# A nanobody against a glyoxalase-like domain

The nanobody covers a patch of β-strands and adjoining loops on a glyoxalase-like domain-containing protein from Actinomycetes. The strands mix small and bulky residues, and one loop carries a phenylalanine among several acidic side chains. Every structure and outcome described here is computed, and none rests on a binding measurement.

Target sequence: MATPWTLGCDAQDPQRQATFWAAALGYVREPGFEEPDAASIVDPDGVGPAIGWLRVPEAKSAKNRIHLDIRVAGEPPWDWPVRAGLIRAKVEQLRGLGASTVREEAYTDEEGRSILGHVVMQDPEGNEFCVA

Starting nanobody: QVQLVESGGGLVQPGGSLRLSCAASGSIRYRNSMGWYRQAPGEQRESVASMGMDGSTNYADSVKGRFTISRDNAKNTVALQMNSLKPEDTAVYYCHALRQFNGFRKEYWGQGTQVTVSS

The two are predicted to dock like this:
Amino acid sequence: MATPWTLGCDAQDPQRQATFWAAALGYVREPGFEEPDAASIVDPDGVGPAIGWLRVPEAKSAKNRIHLDIRVAGEPPWDWPVRAGLIRAKVEQLRGLGASTVREEAYTDEEGRSILGHVVMQDPEGNEFCVA
Amino acid sequence: QVQLVESGGGLVQPGGSLRLSCAASGSIRYRNSMGWYRQAPGEQRESVASMGMDGSTNYADSVKGRFTISRDNAKNTVALQMNSLKPEDTAVYYCHALRQFNGFRKEYWGQGTQVTVSS
């Protein structure tokens, strides 16, 4: 039996970060959690960990050491064009919510062709994460 | 706001049993702990029983073997089964929850329910 855990984050704007990541993960705001200097989101299915943000004055100044990987294309084996479409659709959704694209990473298929692997992005406060 | 609402208190004779229940208005799955405190007149509030996120339990020495804490995550309830009650258990019993991350700490308290153990 695994130890339960939650994720705690710092933010200059906890409410904006919570809104962004709820959309990114399919999470919802924690019911009844209404704090001026903190925000919390939860998995509506109760499976994944809660994620919270505490307001801090300082901005991000260095690359984050923990990167979330958002999995939107299911599990292998993949239809690579279908997988790429799902990833790109998610990327465009997140860009509309305030994320920015850092780069795309390519993989090589069995026939040596270049295919979309994953996209590195930054959330609204510049924290790196990946869409795959 | 998360609200905690206790029920099940009352008057019982020594040796009797009561079951306290605490209904939460939000999910209890993410609380670092949930449990029960009590306060008798003129005394400080004391922890009675608690349950962590992993289901681990802690009990005050004075209630071990007589009280059992349980929770139902689907119903967002926490219960305290109190057996072999003694006059010393007379107190207002409060449901309590803790939410904590990154130095943020918030305690939630119910309004309390009176338990009286008397002949």

Numbering runs sequentially along each chain and follows no antibody scheme. Each mutant is made from, and compared with, the baseline, meaning the best design so far.

## CDR3 and the CDR2 edge

K106G removes a CDR3 lysine that lies against target Glu35 and forms a salt bridge with it. The mutant underperforms in silico. It has no reliable placement on the target, and losing a positive charge beside the acidic loop is a plausible cause, as is added backbone flexibility.

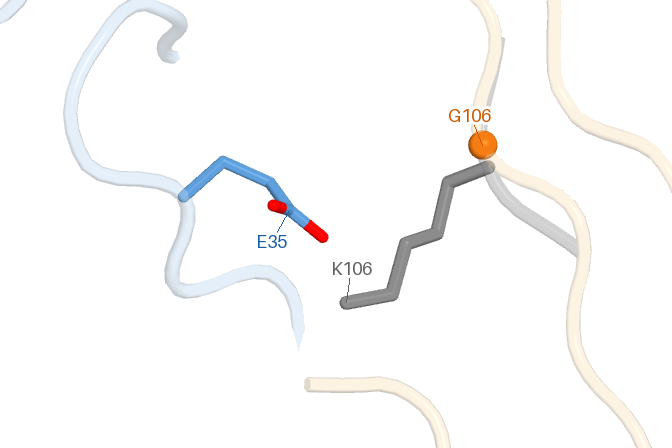
K106G beside target Glu35, with the old side chain gray, the new one orange and target residues blue. Throughout, dashed lines are the polar contacts of just the one model drawn; the text counts only contacts that most of the models share.

G103R puts arginine in place of a CDR3 glycine that only grazes target Leu54. The modelled interface deteriorates. No dependable pose emerges, but perhaps such a long side chain is hard to accommodate against the strands.

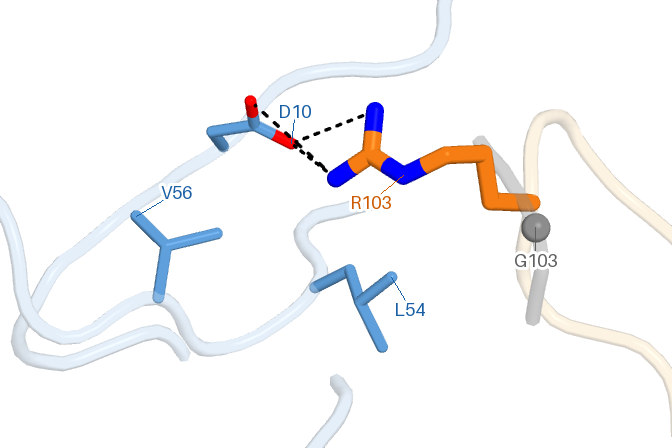
G103R with target Asp10, Leu54 and Val56.

In CDR2, M53D replaces a methionine resting on target Pro4. This mutant is inferior by the score, and its position is uncertain. A charged carboxylate is probably a poor partner for the nonpolar proline ring.

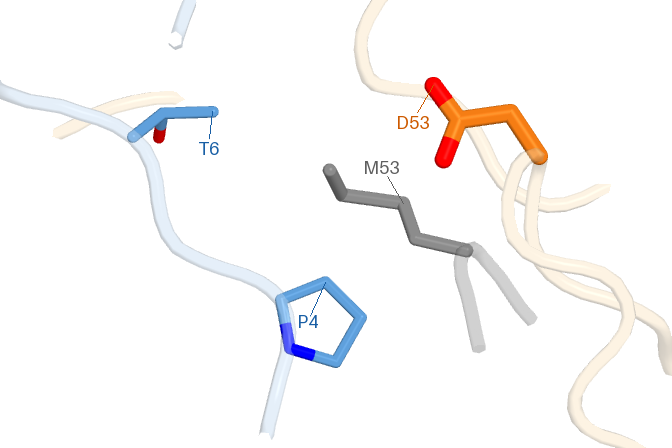
M53D with target Pro4 and Thr6.

D54S and F104T come together. Binder Asp54 also leans on target Pro4, while Phe104 in CDR3 nestles among target Phe33, Glu35, Ala38 and Leu54. The pair underperforms in silico and yields no trustworthy pose. Threonine probably cannot fill the ring's space, although the effects of the two substitutions cannot be separated.

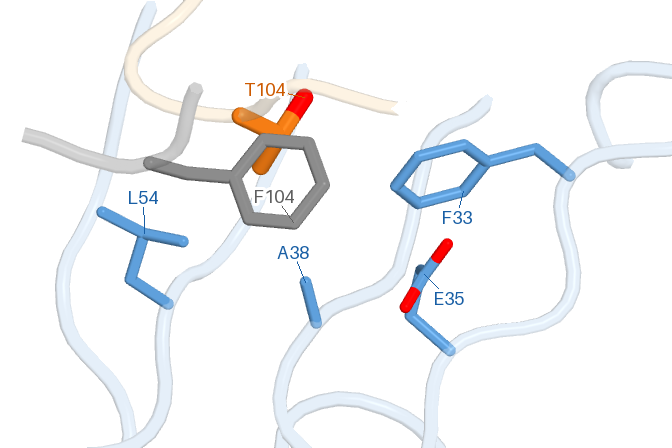
F104T among target Phe33, Glu35, Ala38 and Leu54.

## CDR3 along the strands and acidic loop

N102G removes a CDR3 asparagine that sits on target Gly8 and Cys9, hydrogen bonding to the Cys9 backbone and to Asp10. The modelled interface improves, and N102G enters the baseline. Gly102 merely brushes target Gly8, but binder Tyr108 gains a hydrogen bond to target Glu35. Glycine may let the loop settle more comfortably, outweighing the bonds given up.

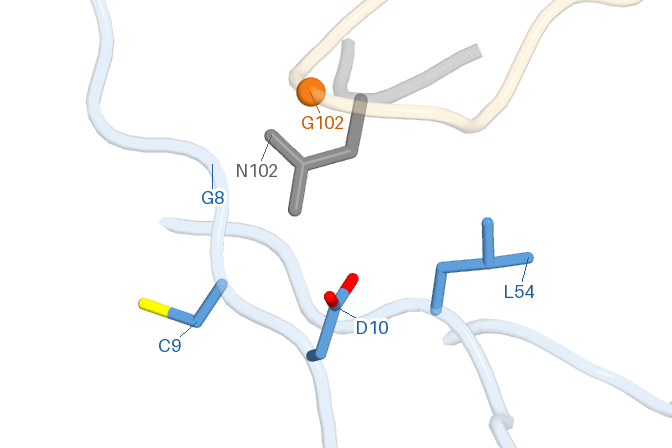
N102G with target Gly8, Cys9, Asp10 and Leu54.

Y108G takes away that CDR3 tyrosine, the hydrogen-bond partner of target Glu35. By the score the mutant is about level with the baseline, which keeps Tyr108. Gly108 makes no persistent contact, suggesting that the tyrosine's bond contributes little by itself.

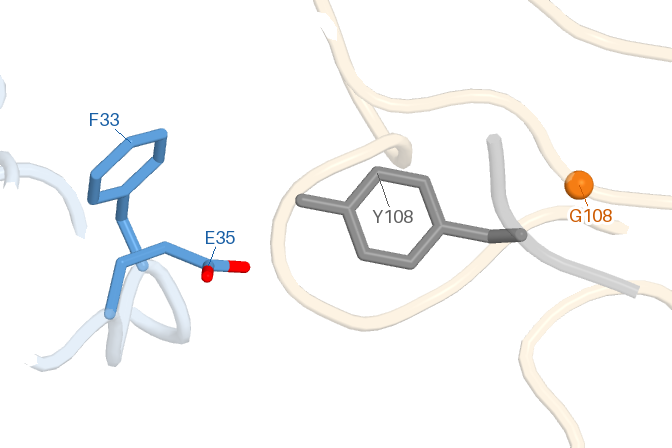
Y108G beside target Phe33 and Glu35.

F104M puts a flexible hydrophobic chain where the binder's ring meets target Phe33, Glu35, Ala38 and Leu54. The result is inferior by the score. With no well-defined complex the reason is an inference, but this site seems to favor the ring's flat, rigid shape as well as its hydrophobicity.

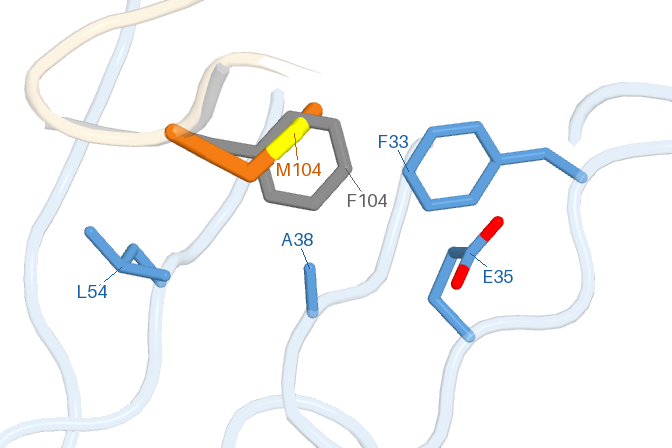
F104M among target Phe33, Glu35, Ala38 and Leu54.

## CDR1 and the middle of CDR3

S27G trims a CDR1 serine in glancing contact with target Glu30 and Pro31. The mutant underperforms in silico and cannot be placed reliably. Such light contacts do not explain the loss, though glycine may loosen CDR1.

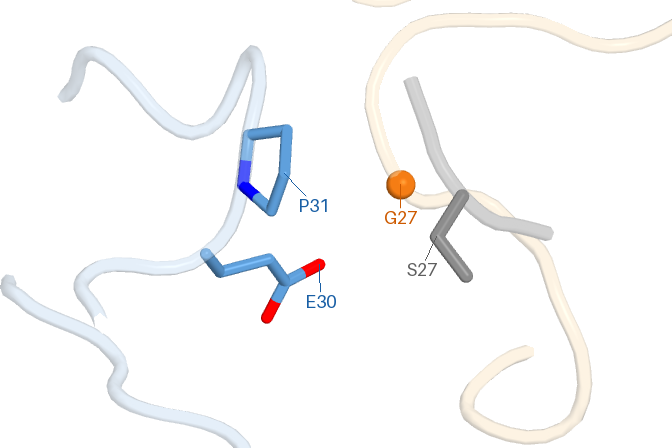
S27G beside target Glu30 and Pro31.

R99L and G103Y both alter CDR3. Arg99 forms a salt bridge with target Glu30, lies against target Phe33 and hydrogen bonds to target Ser40, while Gly103 skims target Leu54. The modelled interface deteriorates sharply, leaving no credible pose. Leucine cannot supply arginine's polar interactions, and tyrosine may crowd the strands, so either could be responsible.

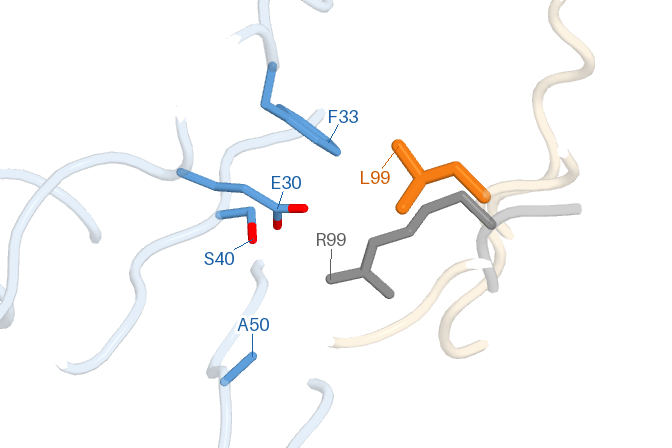
R99L with target Glu30, Phe33, Ser40 and Ala50.

G102T restores a side chain where the binder's glycine just reaches target Gly8. Threonine is inferior by the score, and the binding mode is unresolved. Since glycine beats both asparagine and threonine, this position probably has little room or needs glycine's backbone freedom.

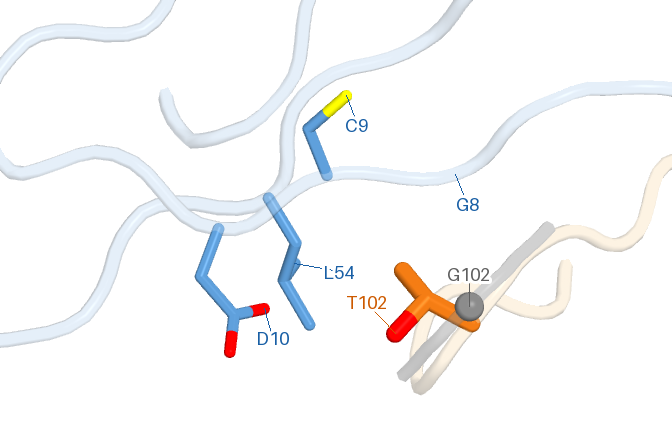
G102T with target Gly8, Cys9, Asp10 and Leu54.

Y30N, F101V and F104L replace three aromatic residues at once. Tyr30 in CDR1 rests on target Val42 and Ala50, Phe101 in CDR3 on target Gly8, Phe33, Gly52 and Trp53, and Phe104 on target Phe33, Glu35, Ala38 and Leu54. The mutant underperforms badly in silico. No convincing complex forms, presumably because so much packing surface is gone, but the loss cannot be assigned to one substitution.

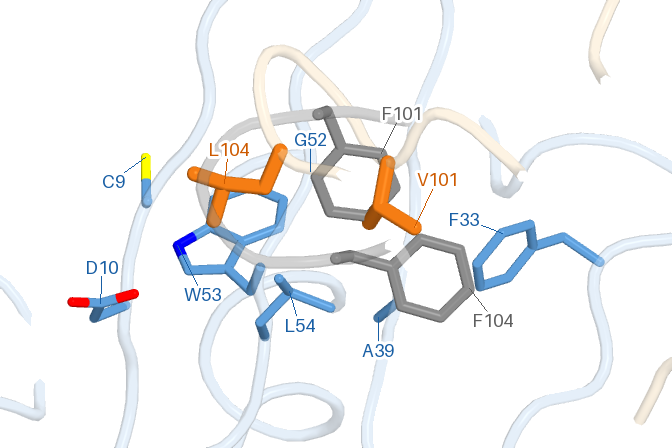
F101V and F104L with target residues including Phe33, Gly52, Trp53 and Leu54.

F101I changes only the ring that covers target Gly8, Phe33, Gly52 and Trp53. On its own, this substitution is far inferior by the score and leaves the pose undetermined. Glycines in a strand expose a flat stretch of backbone, which a phenyl ring can probably cover much better than branched isoleucine.

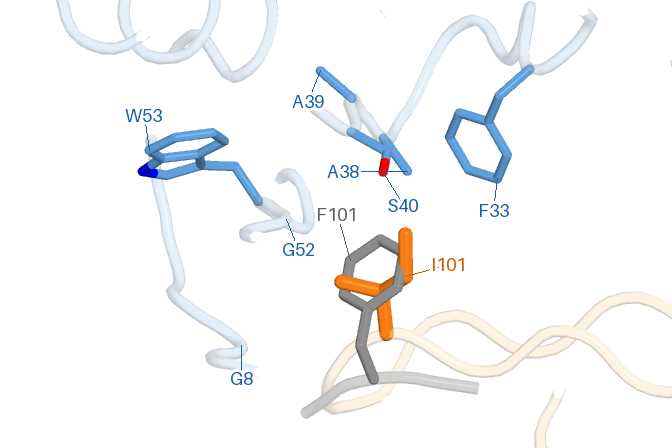
F101I with target residues including Gly8, Phe33, Gly52 and Trp53.

## The acidic loop and the neighboring strands

R31F and K106R are paired. Arg31 in CDR1 forms a salt bridge with target Glu30 in the starting design but has no stable contact in the present baseline, whereas Lys106 still lies against target Glu35 and pairs with its charge. The mutant outperforms the baseline in silico, and both substitutions carry forward. Phe31 finds no lasting partner. Arg106 bridges to target Asp37 instead of Glu35, and binder Gln1 gains a backbone-to-backbone hydrogen bond with target Glu34. Arginine's reach may suit the acidic loop, though its contribution is not isolated.

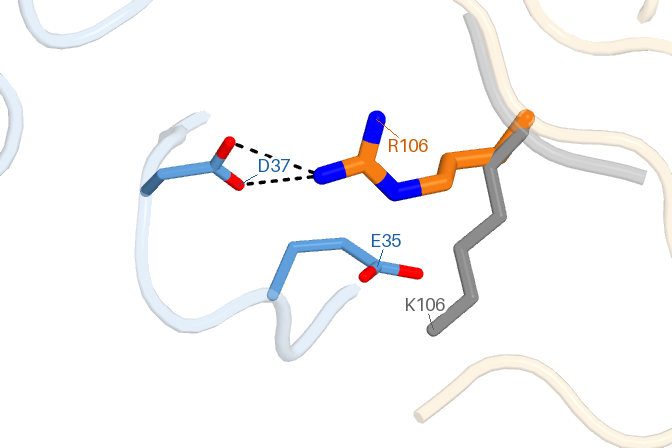
K106R beside target Glu35 and Asp37.

Y30V with F101G shrinks the tyrosine lying on target Val42 and Ala50 and removes the ring over target Gly8, Phe33, Gly52 and Trp53. The modelled interface deteriorates severely, with no reliable pose. Given the result for F101I, losing Phe101 could be enough to explain this, and the effect of valine remains unknown.

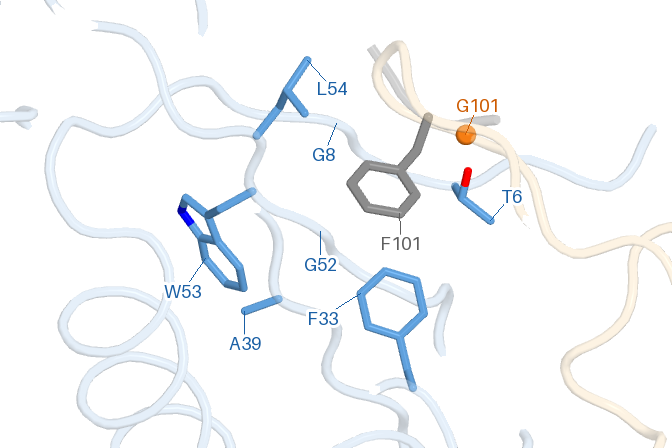
F101G with target residues including Gly8, Phe33, Gly52 and Trp53.

Y108E puts a carboxylate where the binder's tyrosine hydrogen bonds to target Glu35. This mutant is inferior by the score. Glu108 holds no steady contact, and other interactions disappear: binder Gln1 with target Glu34, binder Arg99 with target Phe33, and binder Arg106 with target Asp37. Because glycine is tolerated here in an earlier baseline, repulsion from the acidic loop is a likelier cause than the missing tyrosine.

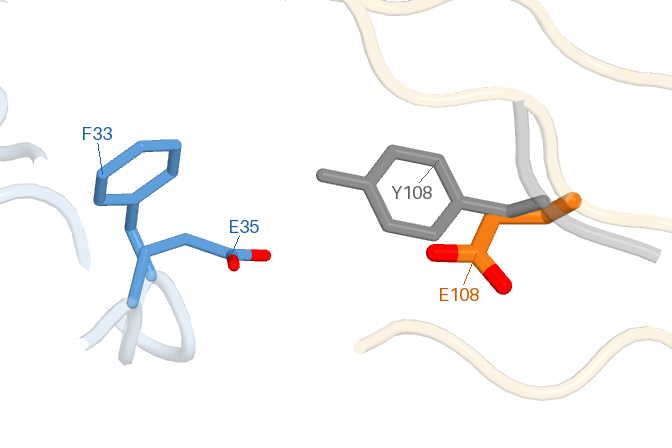
Y108E beside target Phe33 and Glu35.

## Around target Glu30 and Val42

Y30L exchanges the CDR1 tyrosine on target Val42 and Ala50 for leucine. The modelled interface improves, so Leu30 joins the baseline. It touches only target Ala50, while framework Ser25 comes to rest on target Gly32 and binder Met53 leaves target Pro4. The smaller side chain may let the nanobody shift toward the acidic loop, since the local contacts alone do not explain the gain.

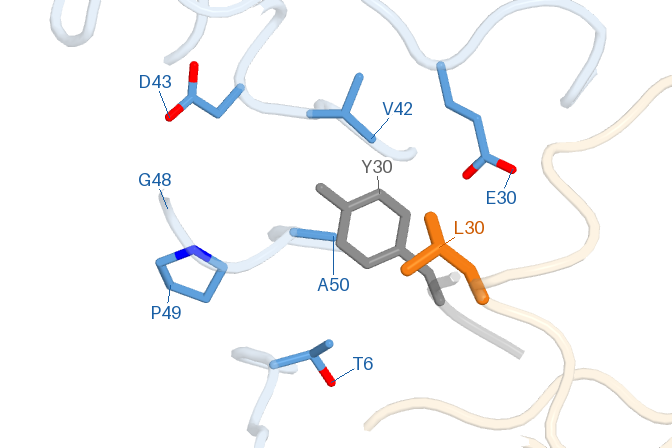
Y30L with target residues including Val42 and Ala50.

R99Y replaces the arginine that engages target Glu30, Phe33 and Ser40. In silico, the mutant underperforms by a wide margin. Tyr99 lies against target Glu30 and Phe33 and hydrogen bonds to that glutamate, but the salt bridge and the bond to target Ser40 are gone. Packing and a neutral hydrogen bond apparently cannot replace the charged guanidinium group.

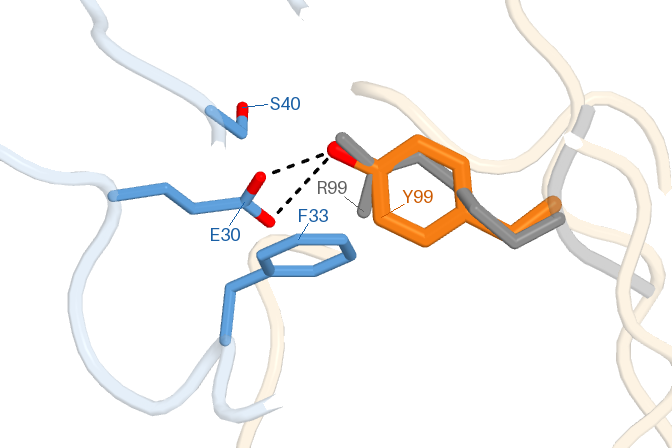
R99Y with target Glu30, Phe33 and Ser40.

S27L, G103N and Y108W arrive together. In this baseline, binder Ser27 lies against target Glu30 and makes a backbone hydrogen bond to it, Gly103 grazes target Leu54, and Tyr108 both rests on and hydrogen bonds to target Glu35. The combination is superior by the score, and all three are kept. Leu27 preserves the serine's contacts and extends onto target Pro31 and Val42. Asn103 hydrogen bonds to target Asp10, and Trp108 stays against target Glu35 without the hydrogen bond. Added nonpolar packing and the new polar contact plausibly help, but no single substitution can take the credit.

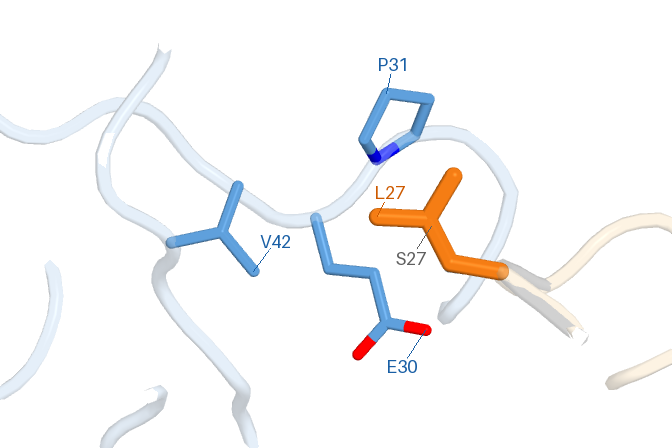
S27L with target Glu30, Pro31 and Val42.

## The whole interface

That mutant is the best design overall. It carries S27L, Y30L, R31F, N102G, G103N, K106R and Y108W, far outperforms the starting nanobody in silico, and has a confidently predicted interface.

Final nanobody: QVQLVESGGGLVQPGGSLRLSCAASGLIRLFNSMGWYRQAPGEQRESVASMGMDGSTNYADSVKGRFTISRDNAKNTVALQMNSLKPEDTAVYYCHALRQFGNFRREWWGQGTQVTVSS

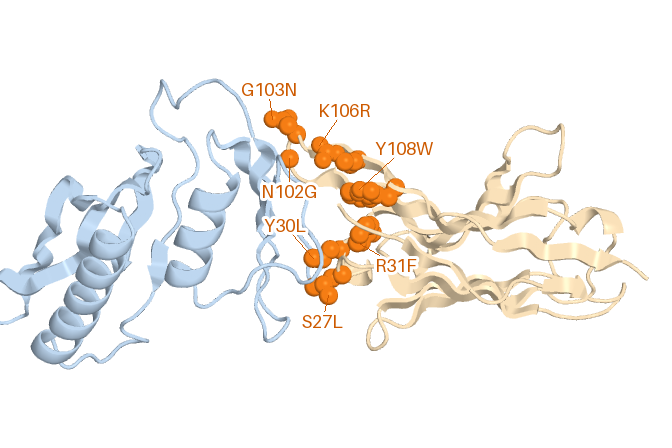
The final complex, with the target pale blue, the binder pale orange and side chains that differ from the start as orange spheres.

The predictions favor a binder anchored by CDR3. Phe101 covers the glycine-rich strand surface, Phe104 fits between target Phe33 and Leu54, and Arg99 engages target Glu30 and Ser40. The replacements tried at 99 and 101 are especially costly, and even hydrophobic isoleucine at 101 or methionine at 104 falls short of phenylalanine.

Around these anchors, the models prefer glycine at binder position 102 and a positive side chain at 106, facing target Glu35 and Asp37. In CDR1 they favor leucine over tyrosine at 30. Leu27, Asn103 and Trp108 are favored as a set, and Phe31 is supported only in company with Arg106. The predictions argue against acidic side chains at binder positions 53 and 108, arginine at 103, threonine at 102, and glycine at 27 or 106.